The binder covers two adjoining surfaces of heat shock protein 15 from Gammaproteobacteria: a small patch of β-strands, and the helices toward the C-terminus, where alanines and leucines lie among arginines and glutamines. All structures and outcomes here are computed rather than measured, and each shift in binding reflects how a structure prediction rates that variant's interface.

Target sequence: MESGLRLDKWLWVSRLYRTRTLATESVNGGKVRVNGQSAKPARLLRTGDEVSLIRGGEPMTVLVRGMAAQRVPAKDVPALYEETAESLATRQALRAQRALTGPAGYAGKGRPDKHARRALQRLREAQGE

Starting binder sequence: YSEEEVREFLREARKRIIEDLEFGFKHGSGRILRYALVLVALYDALKATKNPFSRETLIKNIKKLAKQIIELIKAQ

Co-folded model of the target and the binder:
Amino acid sequence: MESGLRLDKWLWVSRLYRTRTLATESVNGGKVRVNGQSAKPARLLRTGDEVSLIRGGEPMTVLVRGMAAQRVPAKDVPALYEETAESLATRQALRAQRALTGPAGYAGKGRPDKHARRALQRLREAQGE
Amino acid sequence: YSEEEVREFLREARKRIIEDLEFGFKHGSGRILRYALVLVALYDALKATKNPFSRETLIKNIKKLAKQIIELIKAQ
């Protein structure tokens, strides 16, 4: 059933990269690791492998769940990989940082007392106090 | 910025926010608070990950955000 699929092809069929060429270039450029190790485009993936990558400055880590002979539609992507919770949390924090320059940062403010108290508690906890 | 330097920036941000609460945020510390909360989230993510791409990216962005917070504090 599962005979392994080249890393570069798998990255393309799973829609992690828009084109096969971009996937191959990213692997050769050191932007993809498999199980914590550098990899060549021809490295064969297996179910359970952990793939770490960076795309457009955004890191992501996924667990391989399946293979496909051709690029799948977006609705089928969940059958091929699952993003780790750690990876999702990292991406969400980085996106929150980019959003700091959005309109919400300049709009009129509501009452700050409740939010400010919660925020001060969060800051204290981060400092170990 | 080192981990200790980031903690010192968070401590300073907290002091500014406390001061502004006493004056109903007349000094504009609301932006500092929002930025500091995101810095905390980035720091929590850094502590949780061993992925080298994630760590490199988080460290770069933590340093950038800490610099922005310092600039906001100086502007008050």

The binder has three helices. Helix 1 runs along target Ala116, Leu120 and Leu123, helix 2 reaches from there to target Ala93 and Leu100, and helix 3 meets the strands and target Leu94. Each mutant is compared with its parent, the best design so far.

With p.Tyr35His/p.Asn51Asp, predicted binding is improved. In helix 2, His35 rests against target Leu100 as the tyrosine did. In the following loop, Asp51 keeps the hydrogen bond to target Ser52 but loses the one to Thr61, while elsewhere binder Glu22 gains a salt bridge to target Arg124. An acid may suit strands that carry basic residues, but neither change is isolated. Both are carried forward.

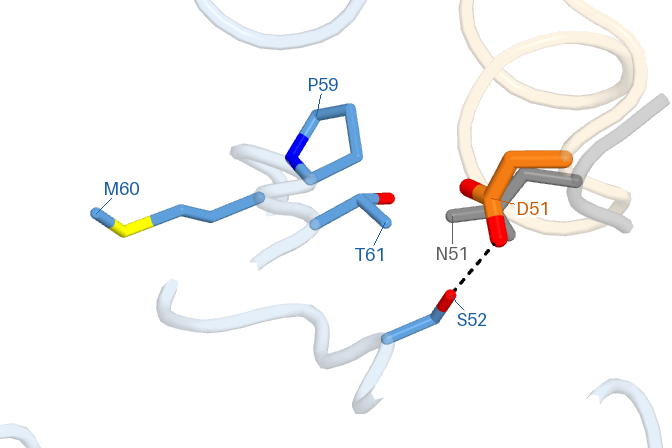
The p.Asn51Asp change, with the old side chain gray, the new one orange, and target Ser52, Pro59, Met60 and Thr61 blue. Here and below, any dashes link polar atoms that lie close in one sampled model; the discussion ignores those that don't recur across predictions.

The mutant p.Arg14Asn/p.Leu42Met is predicted to be tolerated. Asn14 in helix 1 keeps the arginine's contact with target Leu123, and Met42 in helix 2 still covers target Ala93 and Leu94 while extending to Gln97. One flexible hydrophobic residue seems to stand in for another at 42. The parent stays.

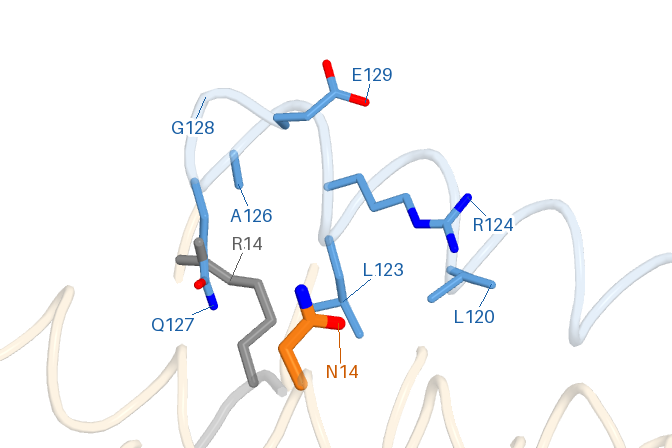
The p.Arg14Asn change beside target Leu120, Leu123, Arg124 and Gln127.

For p.Arg14Val/p.Gly28Ala, predicted binding is unchanged. Valine also reaches target Leu123, suggesting that this parent needs no charge at 14. In the binder's first loop, Ala28 only grazes target Pro112, where glycine had no lasting contact. Neither change is kept.

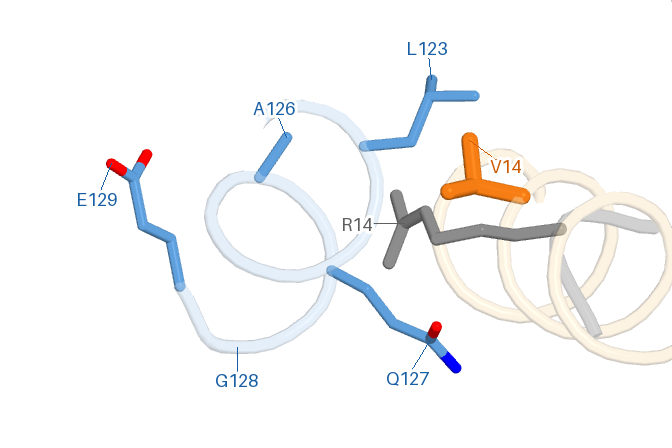
The p.Arg14Val change beside target Leu123, Ala126 and Gln127.

The pair p.Asp51Asn/p.Ser54Thr is predicted to be damaging. Asn51 retains the hydrogen bond to target Ser52, while Thr54 in helix 3 trades serine's close fit against target Pro59 for glancing contacts with Pro59, Thr61, Glu86 and Thr90. Either the lost charge or the added branch could be responsible, and the parent stands.

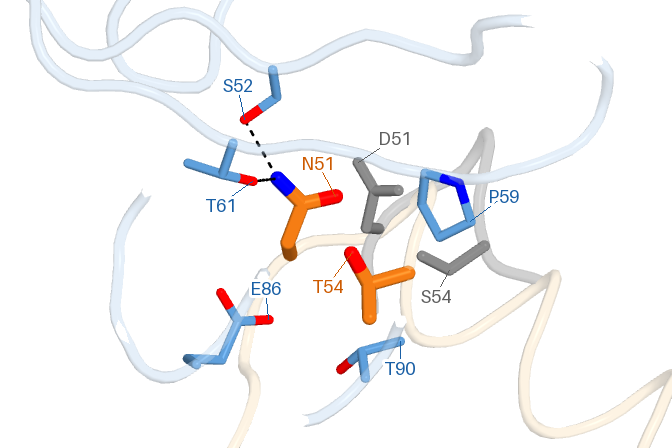
The p.Asp51Asn/p.Ser54Thr changes with target Ser52, Pro59, Thr61, Glu86 and Thr90.

With p.Ala48Arg/p.Lys64Asn, predicted binding is greatly reduced. Arg48 in helix 2 merely brushes target Glu86, as alanine did, and Asn64 in helix 3 loses lysine's faint contact with target Gln97. The binder shifts, parting its Leu21 from target Leu120 and breaking the backbone hydrogen bond between its Asn61 and target Gln97. The local contacts do not explain so large an effect.

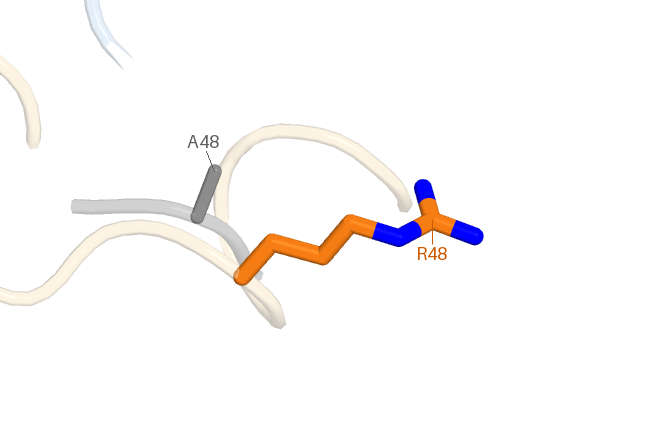
The p.Ala48Arg change, with the old binder laid onto the new pose.

The mutant p.Phe25Leu/p.Ile73Lys is predicted to be strongly advantageous. In helix 1, Leu25 keeps phenylalanine's contacts with target Ala116 and Arg117, gives up Pro112 and Leu120, and adds Asp113. Binder Ile17, Ile18 and Leu21 gain contacts with target Leu123, Gln127 and Ala116, respectively, so a smaller side chain may let the helix settle. Position 73 in helix 3 has no stable target contact before or after, though an indirect contribution is possible. This mutant becomes the parent.

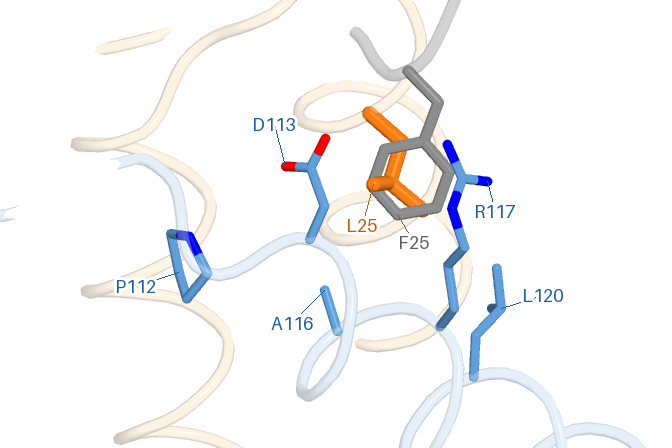
The p.Phe25Leu change among target Pro112, Asp113, Ala116, Arg117 and Leu120.

The pair p.Ser29Asp/p.Glu71Ala is predicted to be harmless. Loop residue 29 loses only a faint contact with target Arg111, and position 71 in helix 3 stays off the interface, which probably explains the indifference. The parent is retained.

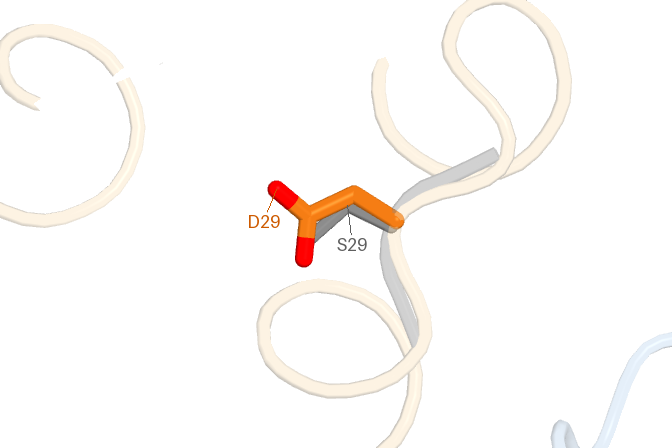
A close-up of the p.Ser29Asp change.

For p.Gly28Asp/p.Val38Ile, predicted binding is unchanged. Ile38 in helix 2 sits against target Ala96, Gln97 and Leu100 just as valine does, so there appears to be room for another carbon. Asp28 replaces a light touch on target Arg111 with proximity to the like-charged Asp113, at no evident net cost. Neither is adopted.

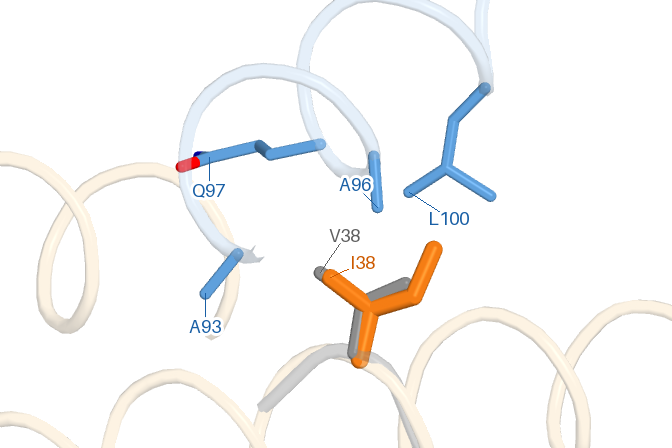
The p.Val38Ile change with target Ala93, Ala96, Gln97 and Leu100.

The mutant p.Leu25Phe/p.Ser54Met is predicted to be very harmful. Phe25 again reaches target Pro112 and Leu120, and binder Leu21 loses target Ala116. Met54 spreads beyond target Pro59 to Thr61, Glu86, Ser87 and Thr90, and new backbone hydrogen bonds form with the target loop from Gly108 to Gly110. Added contacts thus need not improve a prediction. The result fits a preference for leucine at 25, for a small residue at 54, or both.

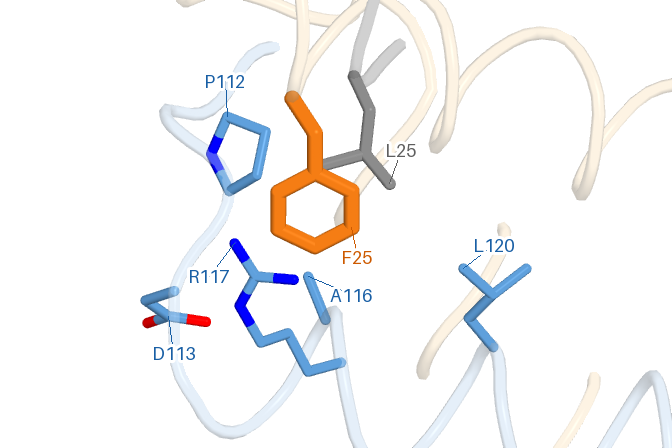
The p.Leu25Phe change near target Pro112, Ala116 and Leu120, with the old binder laid onto the new pose.

The combination p.Phe53Trp/p.Lys67Arg is predicted to be tolerated. In helix 3, Trp53 covers the same target patch as phenylalanine, Lys31 to Arg33 and Ser52 to Ile54, and adds target Gly30. Binder Asp51 and Ser54 lose their holds on target Ser52 and Pro59, perhaps offsetting the larger ring. Position 67 remains away from the target, and the parent stays.

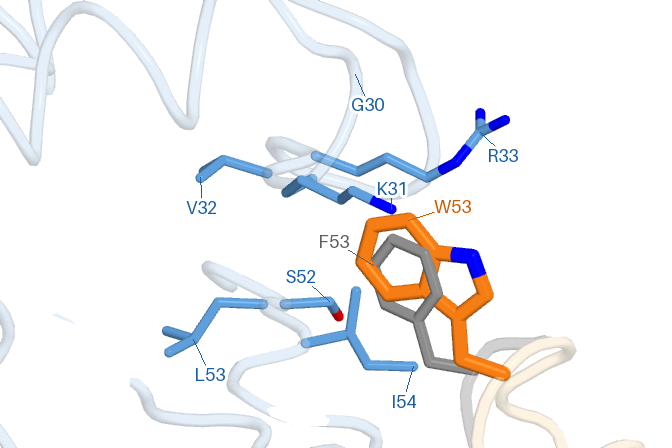
The p.Phe53Trp change over target Gly30 to Arg33 and Ser52 to Ile54.

With p.Ile18Val/p.His35Arg, predicted binding is unchanged. The shorter Val18 in helix 1 lets go of target Arg124 and Gln127 but keeps Leu120 and Leu123, which may be the more important partners. Arg35 lies against target Leu100, like histidine and tyrosine before it. Neither change is carried forward.

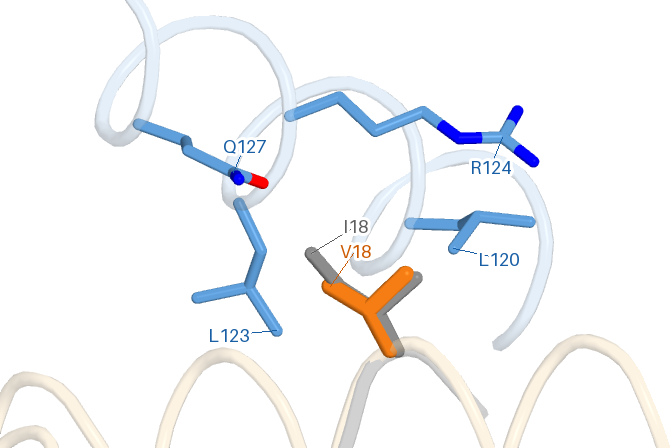
The p.Ile18Val change beside target Leu120, Leu123, Arg124 and Gln127.

The mutant p.Gly30Asp/p.Phe53Trp is predicted to be harmless. At the start of helix 2, binder Asp30 firms up glycine's slight contact with target Pro112 but approaches the like-charged Asp113. Trp53 again spans the strand patch, and binder Asp51 again loses its hydrogen bond to target Ser52. Either aromatic ring seems to serve, and the parent stands.

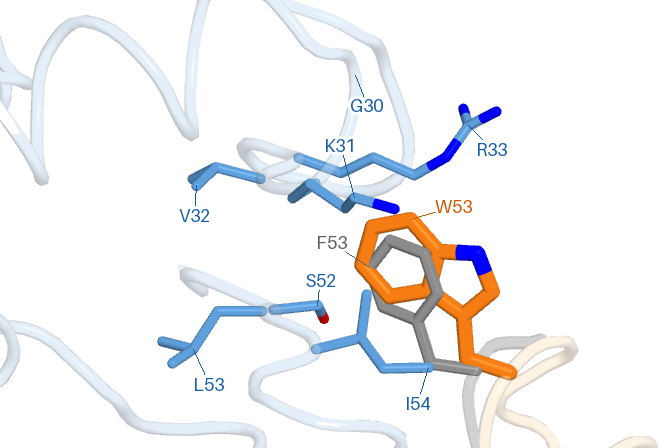
The p.Phe53Trp change with target Lys31, Val32, Arg33 and Ile54.

For p.Glu22Gln/p.Leu37Met, predicted binding is unchanged. Gln22 in helix 1 stays against target Leu120 without the salt bridge to Arg124, so that bridge looks dispensable. Met37 in helix 2 keeps target His115 and Ala116 and exchanges Pro112 for Ala119. The parent is kept.

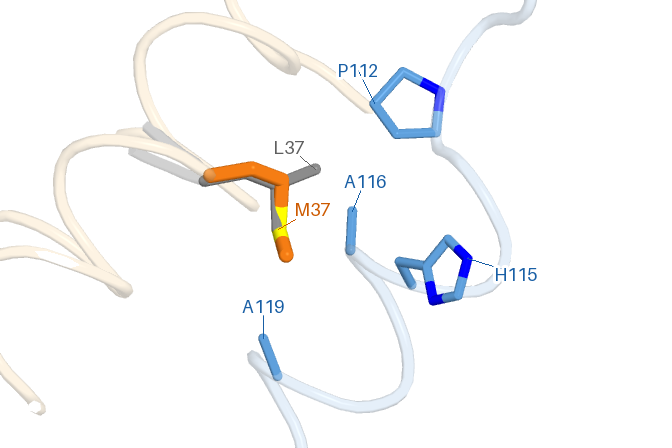
The p.Leu37Met change among target Pro112, His115, Ala116 and Ala119.

The pair p.Tyr43Glu/p.Gln68Gly is predicted to be severely damaging. Tyr43 in helix 2 leans on target Leu123, whereas glutamate finds no stable partner. Gly68 gives up a marginal contact with target Thr101. Lost hydrophobic cover is one plausible cause, and glycine loosening helix 3 is another.

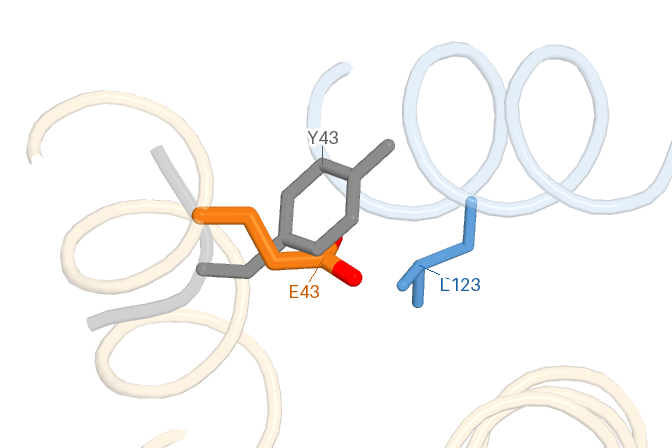
The p.Tyr43Glu change beside target Leu123.

With p.Leu42Tyr/p.Phe53Gln, predicted binding is sharply reduced. Tyr42 keeps target Ala93 and Leu94 and adds a hydrogen bond to Gln97. Gln53, however, retains only target Ile54 from the broad patch under phenylalanine. Loss of that ring is the likelier cause, although tyrosine's bulk may contribute, since binder Thr57 also leaves target Leu94.

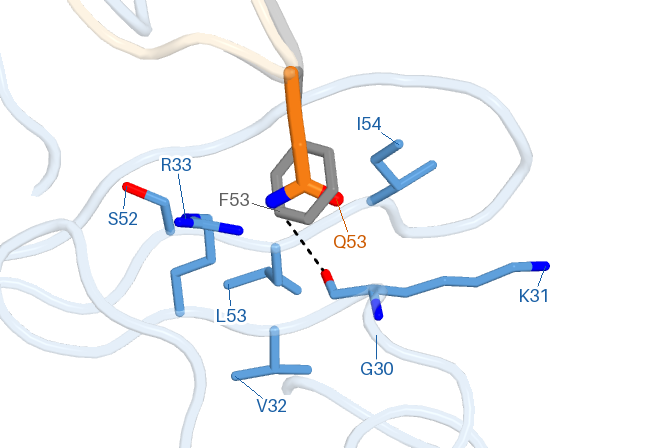
The p.Phe53Gln change over target Gly30 to Arg33 and Ser52 to Ile54.

The mutant p.Arg14Val/p.Leu58Phe is predicted to be very harmful. Val14 keeps target Gln127 but loses Leu123 and Ala126. Phe58 in helix 3 meets target Thr90 as leucine does, while binder Leu42 loses target Leu94. Because valine at 14 is tolerated in an earlier parent, suspicion falls on crowding by Phe58, though the different background leaves this uncertain.

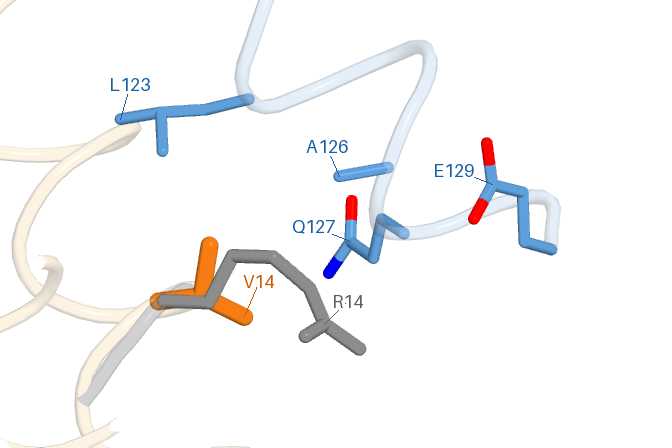
The p.Arg14Val change with target Leu123, Ala126, Gln127 and Glu129.

For p.Ile18Glu/p.Leu21Tyr, predicted binding is greatly reduced. Glu18 keeps target Leu120 and forms a salt bridge with Arg124, but leaves Leu123 and Gln127. Tyr21 also keeps target Leu120, while moving from Ala116 and Ala119 to Pro112 and Arg117. This face of helix 1 probably needs compact aliphatic residues to fit the target's alanines and leucines, though the two effects cannot be separated.

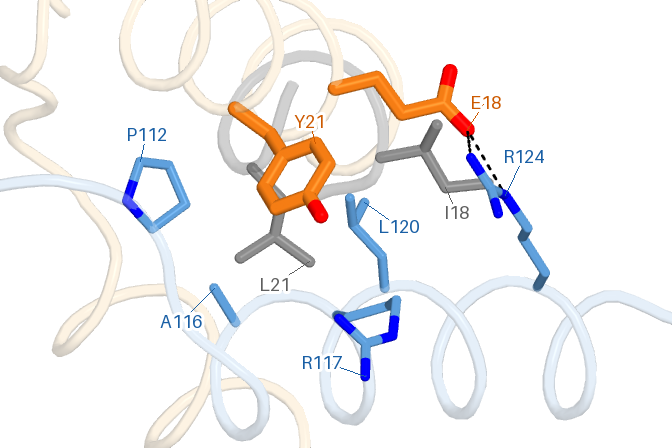
The p.Ile18Glu/p.Leu21Tyr changes near target Ala116, Leu120 and Arg124, with the old binder laid onto the new pose.

The combination p.Val38Ala/p.Leu65His is predicted to be damaging. Ala38 still touches target Gln97 but no longer reaches Ala96 or Leu100, and binder Leu42 comes away from target Ala93 and Leu94. In helix 3, where leucine only skims the target, His65 hydrogen-bonds to target Gln97 and contacts Thr101. These polar gains apparently do not replace the hydrophobic contacts lost along helix 2.

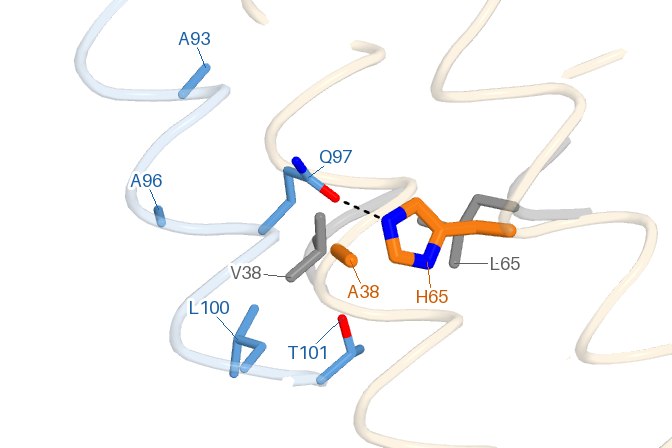
The p.Val38Ala/p.Leu65His changes with target Ala93, Ala96, Gln97, Leu100 and Thr101.

The best design overall carries p.Phe25Leu/p.Tyr35His/p.Asn51Asp/p.Ile73Lys. Its interface is confidently modelled, and its predicted binding is greatly improved over the start.

Final binder sequence: YSEEEVREFLREARKRIIEDLEFGLKHGSGRILRHALVLVALYDALKATKDPFSRETLIKNIKKLAKQIIELKKAQ

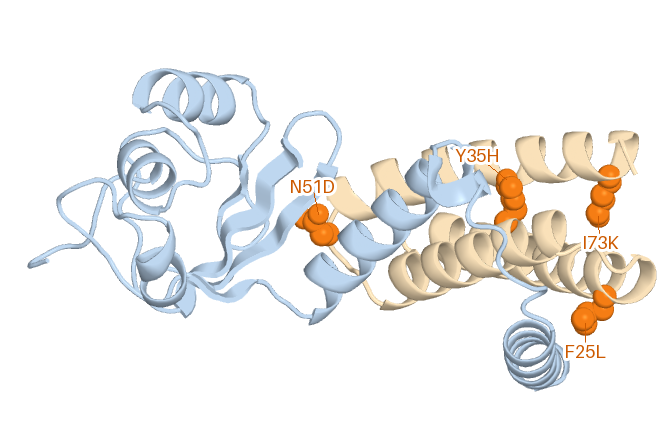
The whole final complex, with the target pale blue, the binder pale orange and side chains that differ from the start as orange spheres.

The predictions favor a binder that covers three areas with well-sized hydrophobic side chains, although paired changes make each assignment an inference. Along target Ala116, Leu120 and Leu123, they favor isoleucine or valine at binder position 18 and leucine at 21 and 25, supported by leucine or methionine at 37 and tyrosine at 43. Against target Ala93 to Leu100, they favor valine or isoleucine at binder position 38 and leucine or methionine at 42. On the strands, they favor phenylalanine or tryptophan at binder position 53, flanked by Asp51 and a small Ser54.

Binder positions 22, 28 to 30 and 35 appear more permissive. The predictions argue against an acid at 18 or 43, removing the ring at 53, shrinking 38, placing aromatic rings at 21, 25 or 58, and enlarging 48 or 54. They give no reason to trade hydrophobic cover for an extra salt bridge or hydrogen bond.